# A nanobody against a cupin domain-containing protein

The target was a cupin domain-containing protein from the Terrabacteria group.

Target sequence: MGHQVGQQQRLIETPTVRVTRWTLPSGHGTGRHRHEHDYVVVPMTGGTLNVIDASGESTTMQQVAGEPYAGSAGVEHDVVGADSSNVVFIEVELLMR

Starting nanobody, numbered sequentially: QVQLQESGGGLVQPGGSLRLSCAASGRTFSGYGMSWFRQAPGKEREFVAVALSSRGARFYADSVQGRFTVSRDDAKNTVYLQMNSLKPEDTAVYYCAITPNVFPNFKPLYWGQGTQVTVSA

Predicted structure:
Amino acid sequence: MGHQVGQQQRLIETPTVRVTRWTLPSGHGTGRHRHEHDYVVVPMTGGTLNVIDASGESTTMQQVAGEPYAGSAGVEHDVVGADSSNVVFIEVELLMR
Amino acid sequence: QVQLQESGGGLVQPGGSLRLSCAASGRTFSGYGMSWFRQAPGKEREFVAVALSSRGARFYADSVQGRFTVSRDDAKNTVYLQMNSLKPEDTAVYYCAITPNVFPNFKPLYWGQGTQVTVSA
Repeated sequence: MGHQVGQQQRLIETPTVRVTRWTLPSGHGTGRHRHEHDYVVVPMTGGTLNVIDASGESTTMQQVAGEPYAGSAGVEHDVVGADSSNVVFIEVELLMR
Repeated sequence: QVQLQESGGGLVQPGGSLRLSCAASGRTFSGYGMSWFRQAPGKEREFVAVALSSRGARFYADSVQGRFTVSRDDAKNTVYLQMNSLKPEDTAVYYCAITPNVFPNFKPLYWGQGTQVTVSA
């Protein structure tokens, strides 16, 4: 049984960049997905997320508002809100033409 | 030449605490993840925690979340692991490592020599 999917809002899309806001209430996730592009995450609220990898192994991530981190193309995971408040972050994908 | 030197390991009773330190030398690592791994006898080395930057995201293995806290001081080129509520299953050699600052690929670029942590009554 899967979890509920959080809110995904496309903010910007050009030939070279795609920007999405994710809002993840507790227990809501991105859904299992594979990143086709390198990306940057900019946490807006900060907070706790569970990251479930392709093998089903889970880790806990604690985001800090305003402290970005990079992610690699090819990663497959599901990211689920695990905070008492909504976790909001911006995802910037670097598109190749 | 890069060197990573762990300290702070030792013998502790269940429920106790230890703080590990790892001083890096040879260059600064402010643009890298500073992380901890551990290896119990007969098991593979496993990820414990990473601090992606001095103030940024932290990742924890689920087995230590809520009990362990990773931190770093870039001015001292040092990463720390505060270990609370220790259990016998935390017994392992703990290794400091430098990893890429690119989630989720934390494949270590440099390893420390390890420090033994033993949790027993």

All structures and binding effects were predicted by computation, and none was measured experimentally.

## Glycine 56 to glutamate

The first mutant changed glycine 56, in the nanobody's CDR2 loop, to glutamate. The glycine had only grazed the target's Val64 and Glu67. Predicted affinity decreased sharply, and the starting design remained the baseline. No reliable complex emerged, possibly because the added side chain crowded the site or repelled Glu67.

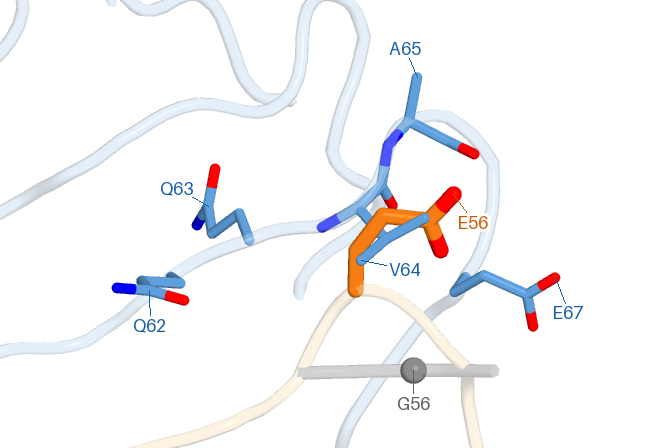
Glycine 56 to glutamate, overlaid on the earlier pose near target Val64 and Glu67, with the old residue gray, the new orange and the target blue. Only one of the repeated predictions is pictured each time, with dashes for its possible hydrogen bonds; some don't hold up in repeat predictions, and the text doesn't count them.

## Asparagine 101 to leucine and proline 104 to isoleucine

In CDR3, asparagine 101 became leucine and proline 104 became isoleucine. The asparagine had no consistent partner, while the proline rested against target Val75. The pair was expected to reduce affinity greatly and was discarded. The mutant could not be placed with confidence, and neither change could be blamed alone.

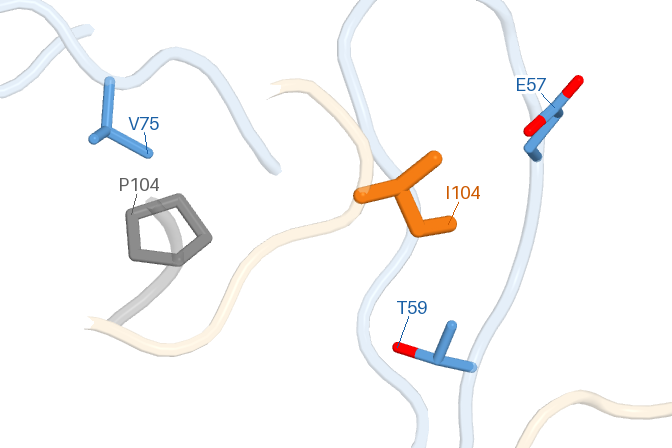
Proline 104 to isoleucine, overlaid on the earlier pose near target Glu57, Thr59 and Val75.

## Arginine 55 to tyrosine

Arginine 55 in CDR2, which lay against target Glu67 and formed a salt bridge with it, was changed to tyrosine. The modelled interaction got weaker, so arginine stayed. Tyr55 still touched Glu67, but the salt bridge was gone, as was the contact between binder Asp62 and target Thr59. A neutral ring probably could not replace the charge pairing.

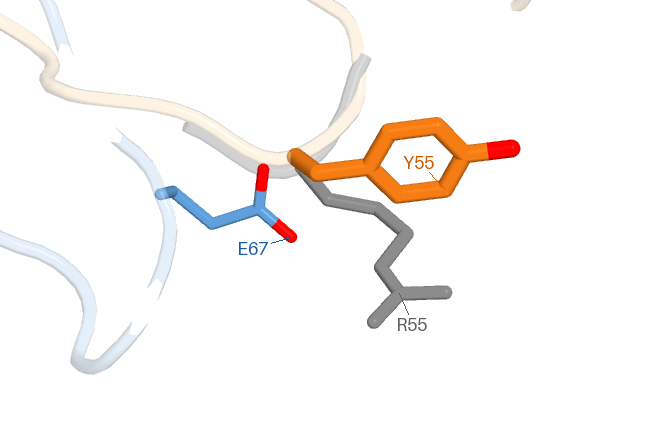
Arginine 55 to tyrosine, beside target Glu67.

## Alanine 57 to serine

This mutant changed alanine 57 to serine, at a CDR2 position that leaned on target Tyr69. Predicted binding was reduced, and the baseline stood. Ser57 merely brushed Tyr69 and nearby target residues, suggesting that a hydroxyl suited this spot less than a nonpolar group. Elsewhere, binder Phe103 gained contact with target Met61 but lost its backbone hydrogen bond to Ser72, and binder Asp62 parted from Thr59.

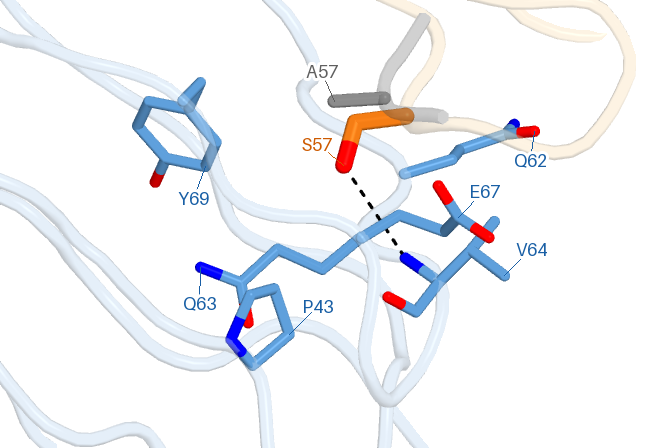
Alanine 57 to serine, among target residues including Gln62, Glu67 and Tyr69.

## Asparagine 101 to isoleucine

Asparagine 101, the CDR3 residue without a regular target contact, was changed to isoleucine. This mutant was predicted to bind worse and was set aside. Ile101 only skimmed target Ala70, and binder Asp62 again lost target Thr59. The added hydrophobic surface apparently found little to cover.

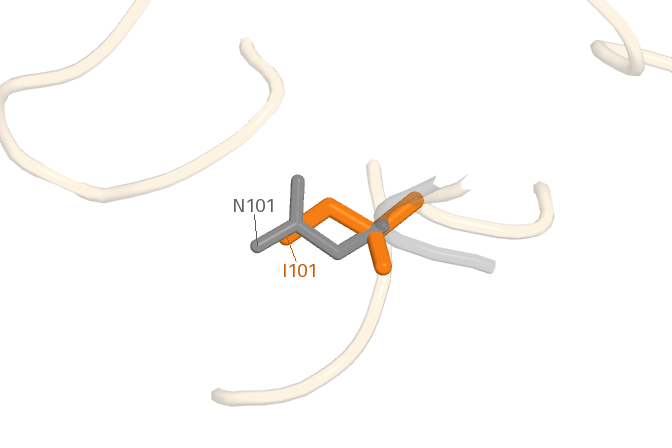
Asparagine 101 to isoleucine, with no target residue near enough to be drawn.

## Phenylalanine 103 to tyrosine

In CDR3, phenylalanine 103 was changed to tyrosine. It had nestled against target Val51, Tyr69 and His77, while its backbone hydrogen-bonded to those of Ala70 and Ser72. Predicted affinity increased, and the mutant became the baseline.

Tyr103 kept the backbone bonds, traded Val51 and Tyr69 for Val75, and added a hydrogen bond to His77 while still resting against it. The likely benefit was a hydroxyl that could engage the histidine without sacrificing the aromatic ring.

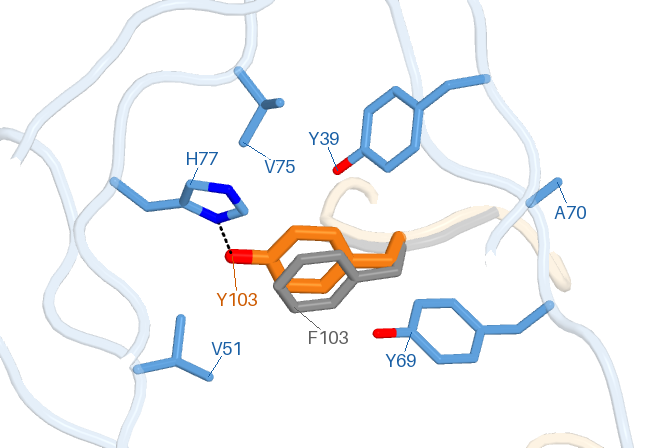
Phenylalanine 103 to tyrosine, with target Val51, Tyr69, Val75 and His77.

## Proline 104 to leucine

The neighbouring proline 104, in contact with target Val75, was changed to leucine. The change was expected to reduce affinity and was not adopted. Leu104 reached target Val51, and binder Tyr103 met target Met61. However, binder Val102 lost target Ala70, and Tyr103 lost its backbone bond to Ser72. In this setting, the disturbance along CDR3 seemed to outweigh the new contacts.

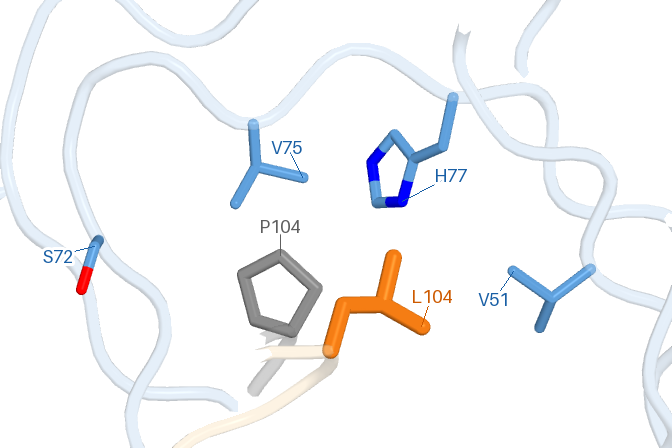
Proline 104 to leucine, with target Val51, Ser72, Val75 and His77.

## Glycine 56 to lysine

Glycine 56 in CDR2, lightly touching target Val64 and Glu67, was changed to lysine. The modelled interaction became far weaker, and glycine was retained. No dependable binding geometry was found. Since both charges had now fared badly, repulsion from Glu67 looked a poorer explanation than lack of room or a backbone shape that needed glycine.

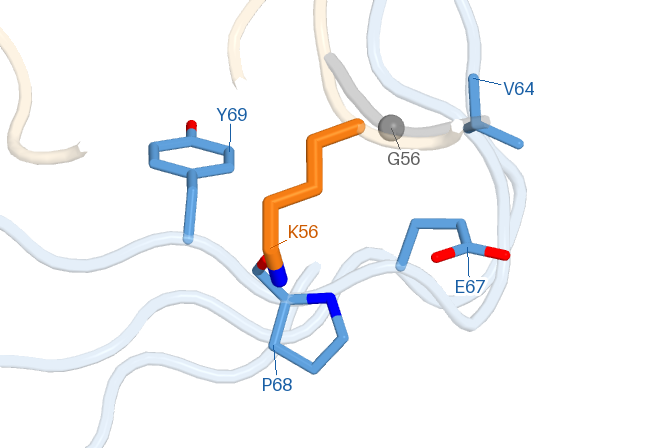
Glycine 56 to lysine, near target Val64, Glu67, Pro68 and Tyr69.

## Leucine 52 to proline and alanine 57 to proline

This mutant changed both leucine 52 and alanine 57 to proline. Each of these CDR2 residues had touched target Tyr69. Predicted binding was improved, and both prolines entered the baseline.

Pro52 made no lasting target contact, whereas Pro57 lay against Met61 as well as Tyr69. Gln65 in the binder's framework also gained a hydrogen bond to target Gln62. Proline offers a compact nonpolar ring and restricts the backbone, so a closer fit or a steadier loop may have helped. The contributions of the two changes could not be separated.

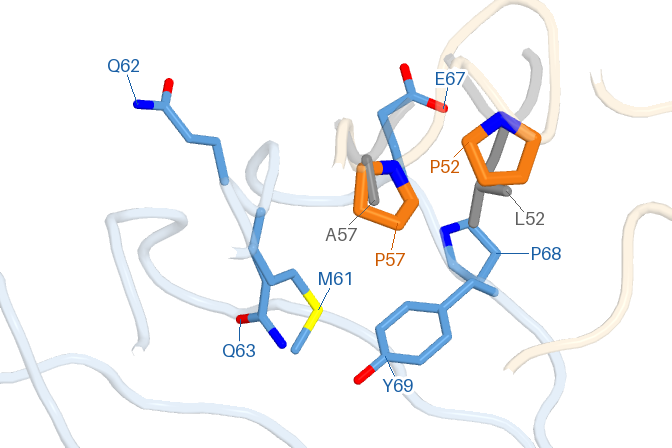
Leucine 52 to proline and alanine 57 to proline, with target Met61, Gln62 and Tyr69.

## Glycine 56 to glutamine

Glycine 56, now at the fringe of target Val64, Glu67 and Pro68, was changed to glutamine. The mutant was predicted to bind much worse and was dropped. Even this neutral side chain left the complex uncertain, which supported the idea that the loop needed glycine's small size or backbone freedom.

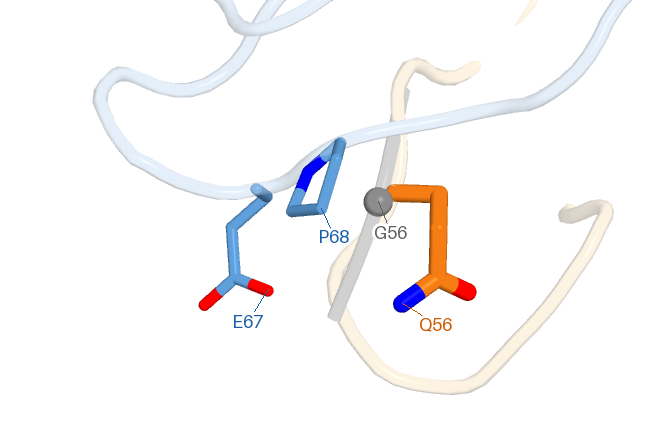
Glycine 56 to glutamine, near target Glu67 and Pro68.

## Proline 57 to isoleucine

Proline 57 in CDR2, seated against target Met61 and Tyr69, was changed to isoleucine. A large decrease in predicted affinity left the baseline intact. The nanobody adopted a different pose, with Ile57 touching target Asp38 and Ser72 and making a backbone hydrogen bond to Asp38. The branched side chain may have been too bulky for the original site, or the loop may have depended on proline's constraint.

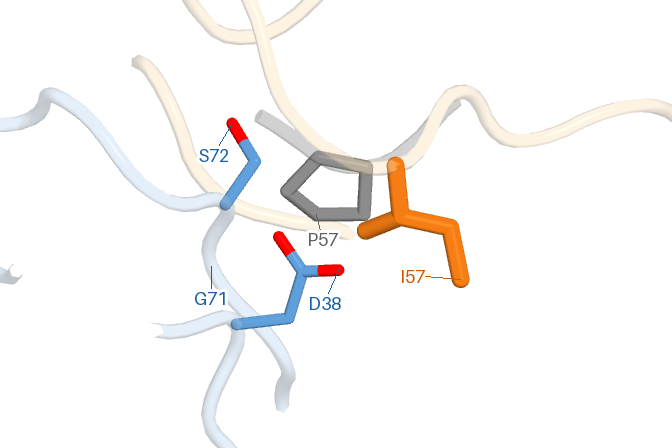
Proline 57 to isoleucine, with the old binder overlaid on the new pose near target Asp38, Gly71 and Ser72.

## Proline 104 to leucine, with the CDR2 prolines present

Proline 104, still against target Val75, was again changed to leucine. This time the change was expected to enhance affinity, and it joined the baseline.

Leu104 reached target Val51 as before. Binder Val102 lost target Ala70 and Gly71, and binder Tyr103 lost its backbone bond to Ala70. Leucine against valine is a natural hydrophobic pairing, but the contacts alone did not explain the reversal. The two backgrounds differed only at positions 52 and 57, so the shape of CDR2 probably influenced what CDR3 could accommodate.

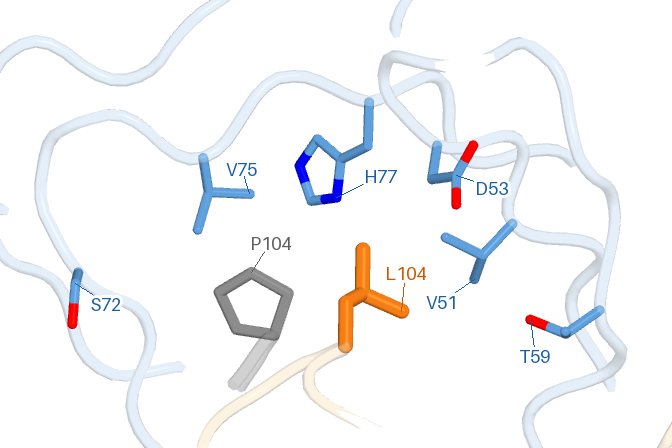
Proline 104 to leucine, among target residues including Val51, Asp53 and Val75.

## Tyrosine 103 to phenylalanine and asparagine 105 to histidine

Within CDR3, tyrosine 103 became phenylalanine and asparagine 105 became histidine. The tyrosine by then touched target Tyr69, Val75 and His77 and hydrogen-bonded to His77; the asparagine had no stable partner. Predicted binding was greatly reduced, and neither change was kept.

Phe103 held the ring contacts and added target Met61, but lacked the hydrogen bond. His105 found no partner, while binder Leu104 gained contact with His77. Loss of the hydroxyl was a plausible cause, given the earlier comparison at 103, although His105 may have contributed.

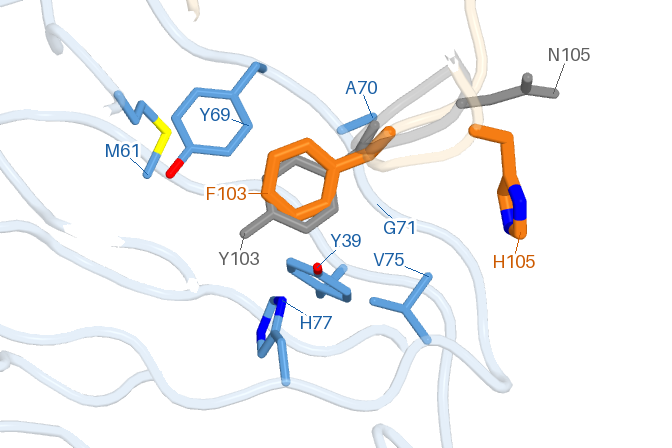
Tyrosine 103 to phenylalanine and asparagine 105 to histidine, with target Met61, Tyr69, Val75 and His77.

## Arginine 55 to proline

Arginine 55, the CDR2 salt-bridge partner of target Glu67, was changed to proline. Predicted affinity decreased, and the baseline kept arginine. Pro55 stayed against Glu67, and binder Gly56 gained a backbone hydrogen bond to that residue. As with tyrosine, neutral contacts apparently did not make up for the missing charge.

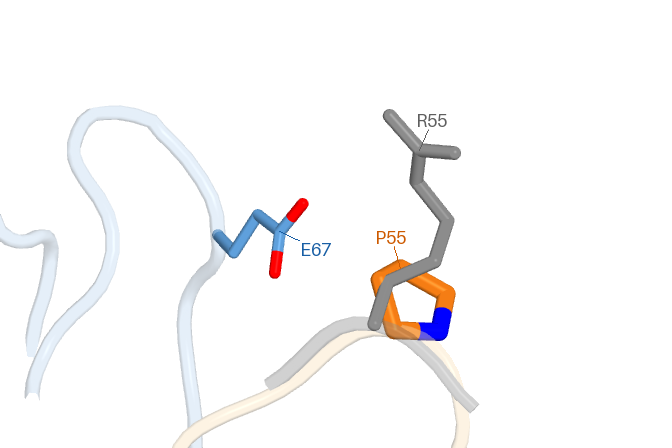
Arginine 55 to proline, beside target Glu67.

## Tyrosine 103 to valine

Tyrosine 103, which spanned target Tyr69, Val75 and His77, was changed to valine. The modelled interaction got much weaker, so tyrosine remained. Val103 retained only the contact with Tyr69. It was presumably too short to reach Val75 and His77, and it had no hydroxyl to offer the histidine.

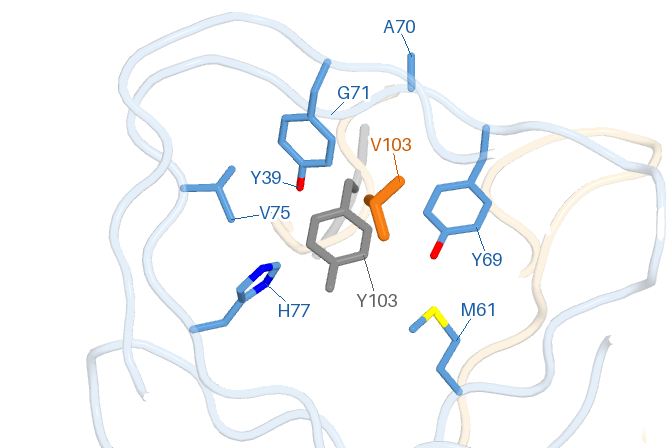
Tyrosine 103 to valine, with target Tyr69, Val75 and His77.

## Phenylalanine 106 to methionine

Phenylalanine 106 in CDR3, which made only glancing contact with target Thr59, was changed to methionine. The mutant was predicted to bind far worse and was rejected. Met106 had no persistent target contact. So small a loss did not explain so large an effect; the ring may have supported the nanobody's own loop.

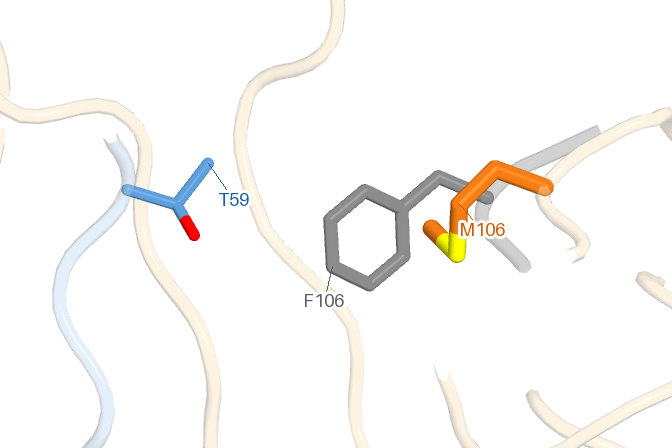
Phenylalanine 106 to methionine, near target Thr59.

## Phenylalanine 106 to tyrosine

The same phenylalanine 106, just within reach of target Thr59, was changed to tyrosine. Predicted binding was reduced, though less than with methionine, and phenylalanine stayed. Tyr106 did not engage the target consistently, while binder Leu104 picked up target His77. An aromatic ring perhaps preserved part of a structural role, with the hydroxyl fitting poorly.

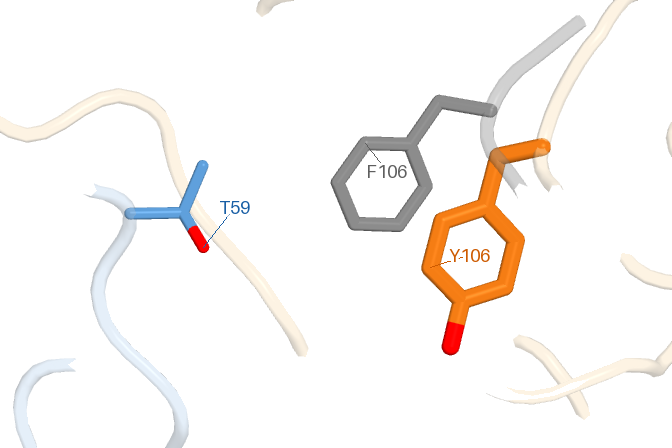
Phenylalanine 106 to tyrosine, near target Thr59.

## Arginine 58 to lysine and leucine 104 to aspartate

This mutant changed arginine 58 to lysine in CDR2 and leucine 104 to aspartate in CDR3. The arginine's backbone had hydrogen-bonded to that of target Gln62, and the leucine had touched target Val51. Predicted affinity fell steeply, and the baseline held.

Lys58 preserved the backbone bond, but Asp104 made no sustained contact. A carboxylate in place of a hydrophobic partner for Val51 was the likelier problem, although neither change was tested alone.

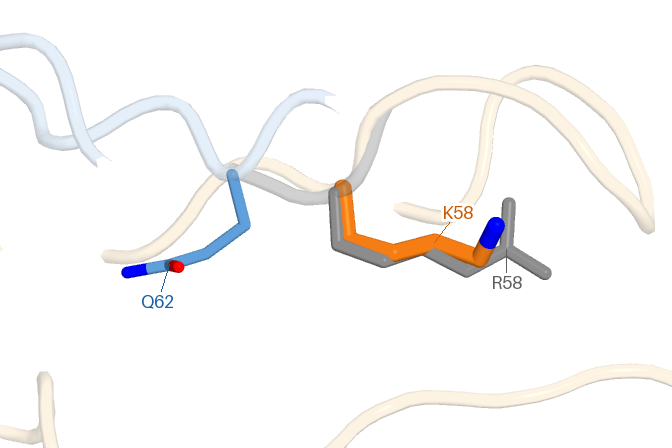
Arginine 58 to lysine, beside target Gln62.

## The resulting design

The best design combined leucine 52 to proline, alanine 57 to proline, phenylalanine 103 to tyrosine and proline 104 to leucine. It was predicted to bind far better than the starting nanobody, and its interface was modelled with confidence.

Final sequence: QVQLQESGGGLVQPGGSLRLSCAASGRTFSGYGMSWFRQAPGKEREFVAVAPSSRGPRFYADSVQGRFTVSRDDAKNTVYLQMNSLKPEDTAVYYCAITPNVYLNFKPLYWGQGTQVTVSA

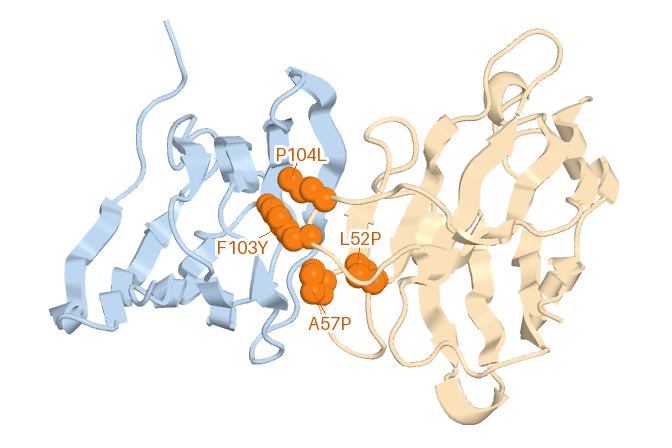
The final complex, with the target pale blue, the nanobody pale orange and the changed side chains as orange spheres.

## What the predictions favored

The modelled interface ran along the target strand from Ser58 to Gln62. Binder Arg58 and Tyr60 paired backbone to backbone with target Gln62 and Thr60. Binder Phe47 and Phe59 covered target Thr59 and Met61, while binder Asp62 and Gln65 supplied further hydrogen bonds. Side-chain preferences along this stretch went largely untested.

In CDR2, the predictions favored positively charged arginine at 55 opposite target Glu67, glycine at 56, and a compact nonpolar residue at 57 against target Met61 and Tyr69. The best combination had prolines at both 52 and 57. In CDR3, they favored tyrosine at 103, offering a ring and a hydrogen bond to target His77, and phenylalanine at 106 despite its marginal contact. Leucine at 104, against target Val51, was preferred only once the CDR2 prolines were present.

The predictions argued against adding a side chain at 56, removing the charge at 55, placing a polar or bulky residue at 57, shrinking 103 or replacing Phe106. They also disfavored isoleucine at 101 and, less certainly, a negative charge at 104.